The target is an XkdX family protein.

Target sequence: MDWFKCINNCFKWGCYTPDDVRKFVGYEKITAEQFKEITGEDFATPSEGTSGTTDGSIGSEQVN

Starting minibinder sequence: SYEELLRLLSQLPDEVREVVVQYIELVKELKKEHPEEVTDERIKQPVDRLSRRIRAIVKEQGLSPALARRIKRELKKVALNLS

Predicted starting complex, target first:
Amino acid sequence: MDWFKCINNCFKWGCYTPDDVRKFVGYEKITAEQFKEITGEDFATPSEGTSGTTDGSIGSEQVN
Amino acid sequence: SYEELLRLLSQLPDEVREVVVQYIELVKELKKEHPEEVTDERIKQPVDRLSRRIRAIVKEQGLSPALARRIKRELKKVALNLS
């Protein structure tokens, strides 16, 4: 199975959220680089532990 | 019911059928390695989100809302049968 292709399509269509896609990185079906390619978000940006103002730029780079 | 789902999707652009098939295949493969991710609760939201997107496409194509309700019903049946 082509995990990247299928996960990407599911995300583009709204079936998966970024949190859903993040699980597949943990299962090693896709890489963190592929995660960013799919979701547009940096995999190293923890959505639960850090606000977007810790040392982040004021811009559009990371907000979740 | 999977055959009925595919018949209903044939009225829409091929890319809609592709994403539905890809989601179902992804869940089947996921169940083999990570069955804890394949439960009714974890399938319901992705299915609902995909169904809403398909309904918007049905409307955009000028097709009957009944088609969208029928697709949602059949998609839910197929997906929940995998869990």

All structures and outcomes here are computed predictions, untested by experiment.

Design 1 makes the mutation Leu26Phe in the binder's second helix, where leucine lies against target Met1, Trp3, Cys6, Ile7, Tyr16 and Phe24. Scoring Leu26Phe suggests poorer binding, so the starting design remains the reference, the best so far. The ring reaches target Cys10 but leaves Met1, and binder Val19, Gln22 and Tyr23 lose touch with target Asn9, Cys6 and Tyr16, respectively. The extra bulk probably disturbs the fit of the surrounding helix.

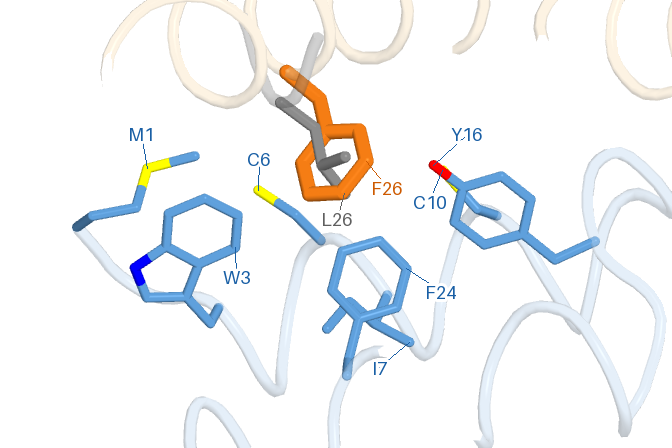
Leu26Phe, with the old side chain in gray, the new one in orange and target residues, including Trp3, Cys10 and Phe24, in blue. Here and below, any dashes link polar atoms that lie close in one sampled model; only those that persist from model to model count as bonds in the text.

Design 2 makes Ile57Val in the third helix, where isoleucine touches target Trp13. Our calculations indicate that the mutation favors complex formation, and it enters the reference. Valine touches the same tryptophan with one carbon fewer, so the contacts do not explain the gain.

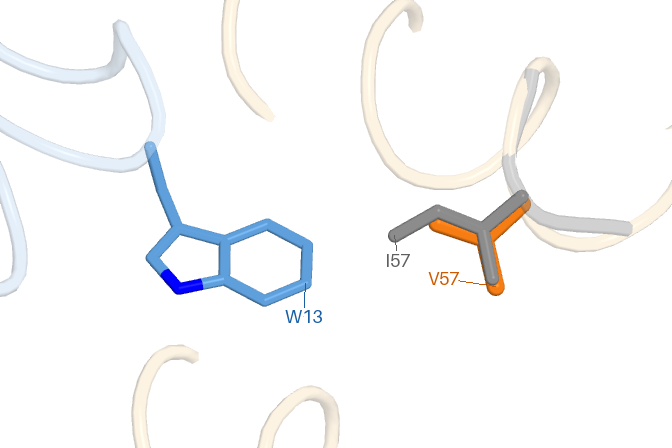
Ile57Val beside target Trp13.

Design 3 makes Leu80Ile in the fourth helix, at a position with no lasting target contact. Against the reference, Leu80Ile is predicted to lose on binding and is dropped. Isoleucine also stays clear of the target, while binder Leu26 picks up target Met1. Neither observation accounts for the loss.

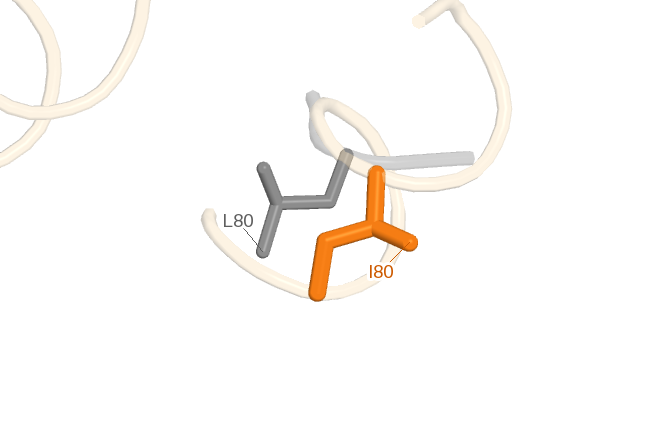
Leu80Ile, with no target residue near enough to be drawn.

Design 4 makes Tyr23Phe in the second helix, where tyrosine rests on target Cys10, Cys15 and Tyr16. Following this mutation, the target is expected to be bound less well than by the reference, so tyrosine stays. Phenylalanine keeps target Cys10 and Tyr16 but loses Cys15. Since the rings differ only by a hydroxyl, that group probably helps seat the side chain against this target loop.

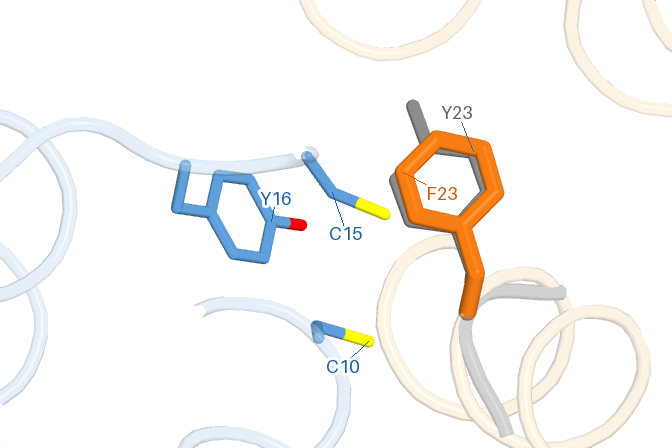
Tyr23Phe with target Cys10, Cys15 and Tyr16.

Design 5 combines Val19Trp in the second helix with His34Met and Glu37Leu in the following loop. The valine touches target Asn9 and Trp13, the histidine touches Tyr27, and the glutamate hydrogen-bonds to Tyr27 and forms a salt bridge with Lys23. Scoring the combination suggests much poorer binding, and it is discarded. The tryptophan keeps only target Trp13, which binder Glu15 and Val16 no longer reach. Methionine adds target Lys29, while leucine touches Tyr27 without the polar bonds. Crowding and lost polar pairing may both contribute.

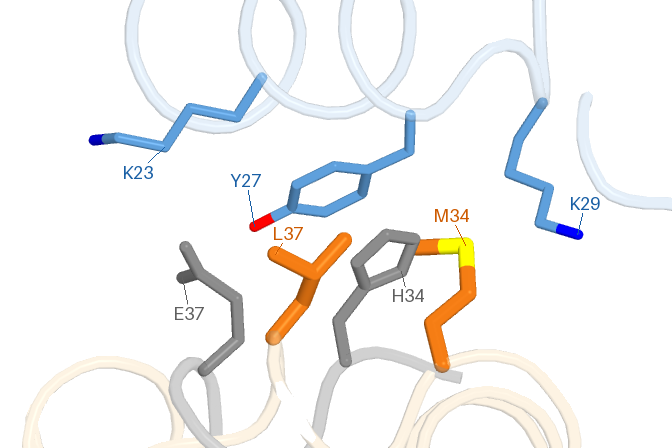
His34Met and Glu37Leu with target Lys23, Tyr27 and Lys29.

Design 6 combines Glu36Asp and Glu37Pro in that loop with Arg53Ile in the third helix. Binder Glu36 grazes target Tyr27, and Glu37 pairs with target Lys23 and Tyr27. The arginine lies on target Trp13 and hydrogen-bonds to the Lys12 backbone. Our calculations indicate that the set disfavors complex formation, leaving the reference unchanged. Neither new loop residue holds a contact, and isoleucine touches target Trp13 and Gly14 without the backbone bond. Lost hydrogen bonds are a plausible cause, though no mutation is isolated.

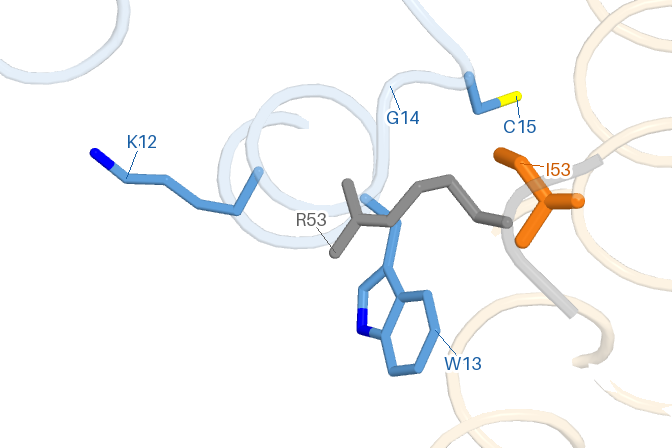
Arg53Ile with target Lys12, Trp13, Gly14 and Cys15.

Design 7 makes Gln22Asn in the second helix, where glutamine touches target Cys6 and Asn9 and hydrogen-bonds to the latter. Against the reference, the prediction is roughly a tie on binding, and glutamine is retained. Asparagine packs less against target Asn9 but preserves the hydrogen bond and the Cys6 contact, while binder Glu18 gains a salt bridge to target Lys5. Either amide seems able to serve here.

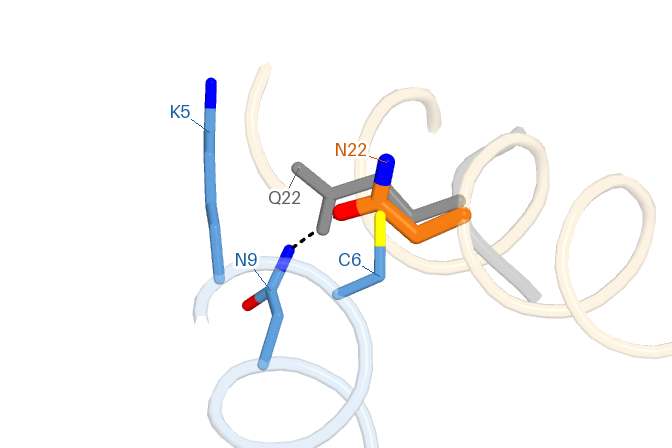
Gln22Asn with target Lys5, Cys6 and Asn9.

Design 8 combines Tyr23Leu, Glu25Tyr and Leu26Phe along the second helix. The tyrosine meets target Cys10, Cys15 and Tyr16, the glutamate brushes Met1, and the leucine fills the patch around Trp3, Ile7 and Phe24. Following these mutations, the target is expected to be bound far more weakly, and none is kept. Binder Tyr25 settles on target Met1 and Trp3, but the new leucine only skims target Cys10 and Tyr16, and phenylalanine trades Phe24 for Cys10. The setbacks in designs 1 and 4 suggest that positions 23 and 26 both contribute.

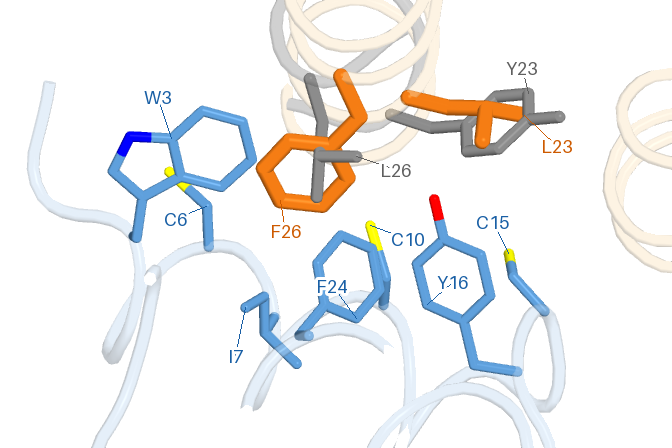
Leu26Phe and Tyr23Leu with target residues including Trp3, Cys10, Tyr16 and Phe24.

Design 9 combines Glu29Ala in the second helix, Lys44Arg in the third and Leu82Ala near the C-terminus. Only the glutamate has steady contacts, with target Met1 and Trp3. Scoring the combination suggests better binding, and all three join the reference. Binder Ala29 keeps target Trp3, and the other two remain off the interface. Binder Arg42 and Leu50 now touch target Lys23 and Trp13, respectively, although binder Glu37 loses its salt bridge and Arg49 its bond to target Gly14. A small, helix-friendly alanine may suit the nonpolar Trp3 surface better than a carboxylate, but the credit cannot be divided.

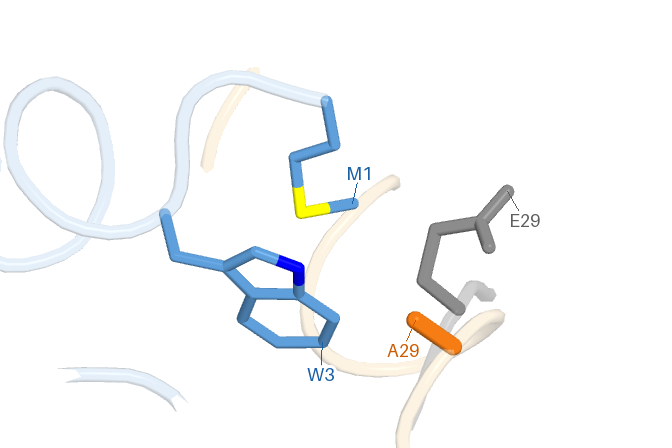
Glu29Ala with target Met1 and Trp3.

Design 10 makes Gln22Tyr, replacing the amide that touches target Cys6 and hydrogen-bonds to Asn9. Our calculations indicate that this strongly disfavors complex formation, so the reference stands. Tyrosine lies against target Lys5, Cys6 and Asn9 without a hydrogen bond, and binder Val19 loses target Asn9 and Cys10. Alongside the tolerated asparagine, this suggests that the site prefers a modestly sized hydrogen-bonding partner to a broad ring.

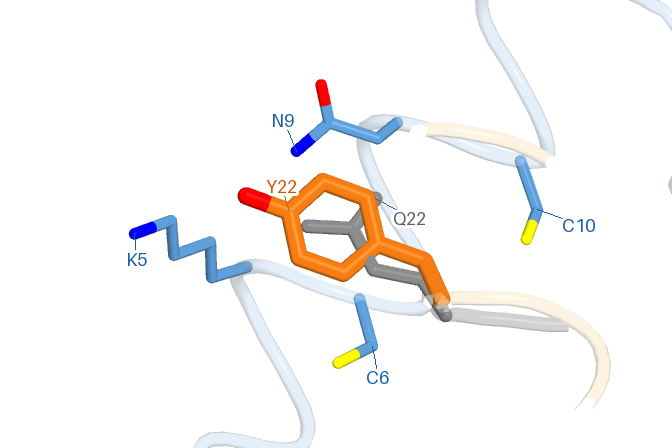
Gln22Tyr with target Lys5, Cys6, Asn9 and Cys10.

Design 11 combines Val19Tyr, Leu26Val and Arg49Gln. The valine touches target Asn9, Cys10 and Trp13, and the leucine occupies the Trp3 patch. From the third helix, the arginine lies along target Gly14, Cys15 and Thr17, bonds to the Cys15 backbone and forms a salt bridge with Asp20. Against the reference, this set is predicted to lose heavily on binding and is dropped. Tyrosine misses target Cys10, the new valine misses Cys6 while adding Met1, and glutamine keeps only Gly14. Losing the charge pair and altering the central packing probably both matter.

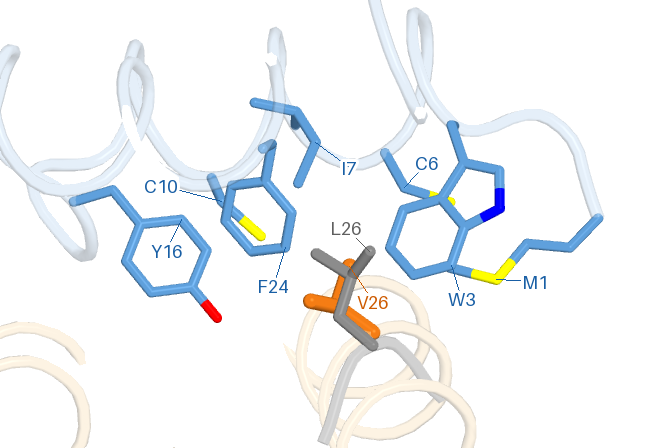
Leu26Val with target residues including Met1, Trp3, Cys6 and Phe24.

Design 12 makes Pro46Gln in the third helix, where proline touches target Cys15 and Tyr16. Following this mutation, the target is expected to be bound better, and the design becomes the reference. Glutamine gives up target Cys15, keeps Tyr16 and hydrogen-bonds to Asp20. Binder Arg42 gains a salt bridge to that same aspartate, and binder Arg49 regains its bond to the target Gly14 backbone. This richer polar network likely helps, as may removing a proline from a helix.

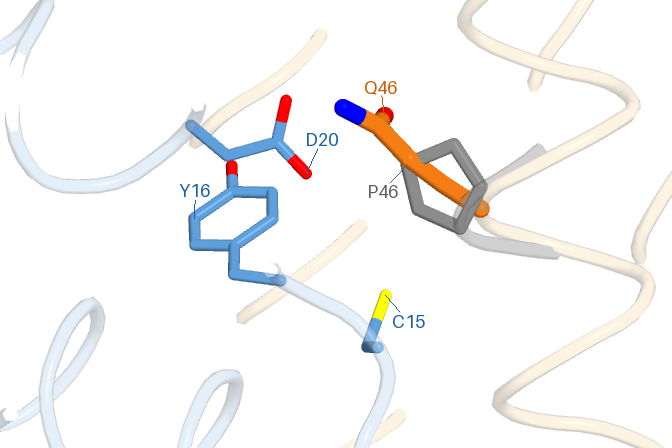
Pro46Gln, with the old binder laid onto the new pose, beside target Cys15, Tyr16 and Asp20.

Design 13 makes Gln46Thr, replacing the glutamine that now meets target Tyr16 and Asp20. Scoring Gln46Thr suggests much poorer binding, so glutamine stays. Threonine touches target Tyr16 but makes no bond to Asp20, while binder Tyr23 and Leu26 lose target Tyr16 and Phe24, respectively. Polarity alone seems insufficient: the short, branched side chain probably cannot reach the aspartate and may unsettle nearby packing.

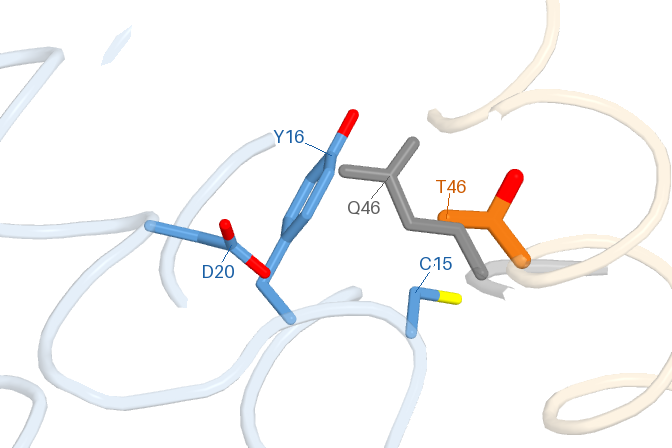
Gln46Thr with target Cys15, Tyr16 and Asp20.

Design 14 makes Val16Ala early in the second helix, where valine touches target Trp13. Our calculations indicate that the mutation is about neutral toward complex formation, and it is not carried forward. Alanine still reaches the tryptophan, so a methyl group appears sufficient here.

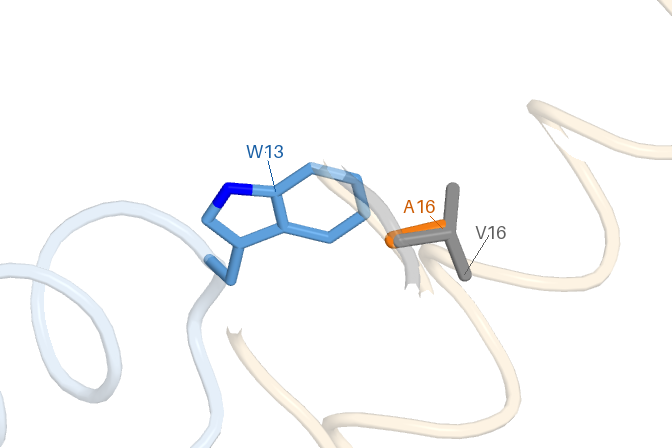
Val16Ala beside target Trp13.

Design 15 combines Glu25Trp and Leu26Trp in the second helix with Leu50Glu in the third. Binder Glu25 grazes target Met1, Leu26 fills the target's Trp3 patch, and Leu50 touches target Trp13 and Cys15. Against the reference, the set is predicted to lose by a wide margin on binding and is discarded. The binder cannot be placed reliably, so no new contacts can be read. An oversized ring at 26 and a charge on a nonpolar surface at 50 are possible causes.

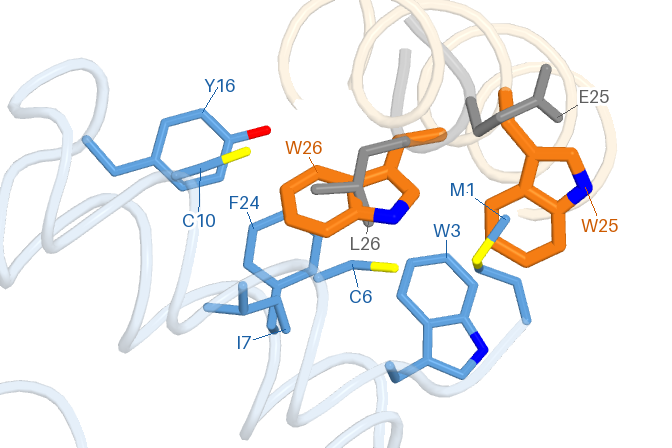
Leu26Trp and Glu25Trp with target residues including Met1, Trp3, Tyr16 and Phe24.

Design 16 combines Val16Tyr, Tyr23Leu and His34Trp. The valine touches target Trp13, the tyrosine covers target Cys10, Cys15 and Tyr16, and the histidine meets target Tyr27. Following these mutations, the target is expected to be bound far less well, and the reference holds. The new rings keep their predecessors' partners, with tryptophan adding target Lys29. However, leucine misses target Cys15, binder Gln46 loses its bond to target Asp20, and binder Leu50 leaves target Trp13. Every replacement tried at position 23 loses target Cys15, making Tyr23Leu a plausible contributor, though it is never tested alone.

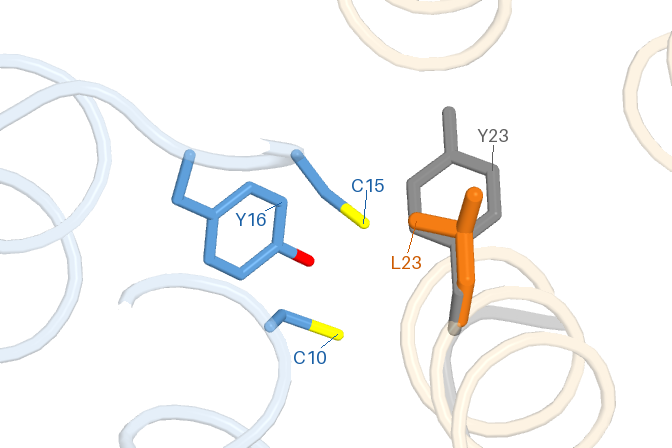
Tyr23Leu with target Cys10, Cys15 and Tyr16.

Design 17 makes Arg49Pro, replacing the arginine that bonds to the backbone of target Gly14 and Cys15 and pairs with Asp20. Scoring Arg49Pro suggests poorer binding, so arginine stays. Proline merely touches target Gly14, and binder Gln46 also loses its bond to target Asp20. The likely cost is that proline offers neither a charge nor a hydrogen-bond donor, and it may strain the helix too.

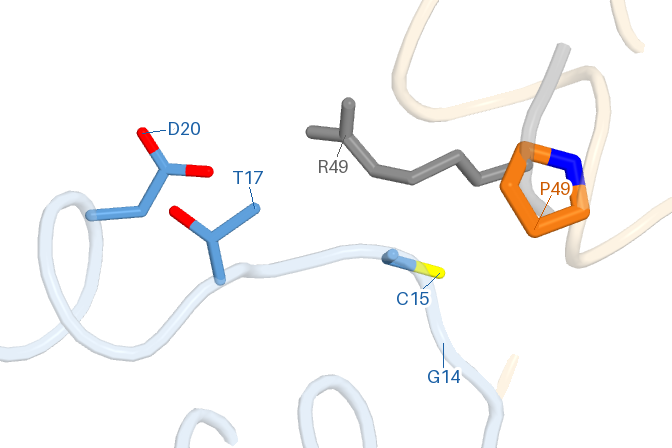
Arg49Pro with target Gly14, Cys15, Thr17 and Asp20.

The best overall is design 12, carrying Glu29Ala, Lys44Arg, Pro46Gln, Ile57Val and Leu82Ala. It is predicted to bind far better than the starting design, with a confidently modelled interface.

Final sequence: SYEELLRLLSQLPDEVREVVVQYIELVKALKKEHPEEVTDERIRQQVDRLSRRIRAVVKEQGLSPALARRIKRELKKVALNAS

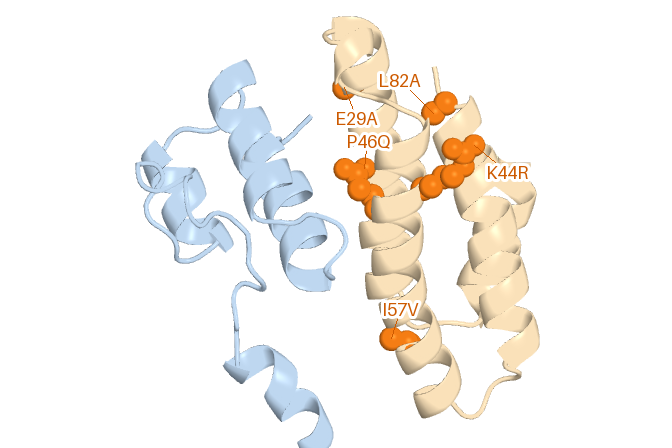
The whole final complex, with the target in pale blue, the binder in pale orange and side chains that differ from the start as orange spheres.

The predictions favor a closely fitted, largely nonpolar center on the binder's second helix: leucine at 26 for the patch around target Trp3, Ile7 and Phe24, and tyrosine at 23 for target Cys10, Cys15 and Tyr16. Beside them, an amide at 22 suits target Asn9. Aliphatic side chains at binder positions 16, 19, 50 and 57 surround target Trp13, with alanine tolerated at 16 and valine preferred to isoleucine at 57. Alanine at 29 is supported only as part of a combination.

On the polar side, the predictions favor long hydrogen-bond donors: binder Gln46 and Arg49, joined by Arg42, converge on target Asp20, while binder Arg49 and Arg53 hold the target backbone. The best design also keeps binder His34 and Glu37 against target Tyr27, although neither is tested alone. The changes to avoid, by these predictions, are aromatic bulk at 22 and 26 and possibly at 19, phenylalanine or leucine at 23, and side chains at 46 or 49 that cannot bond to target Asp20.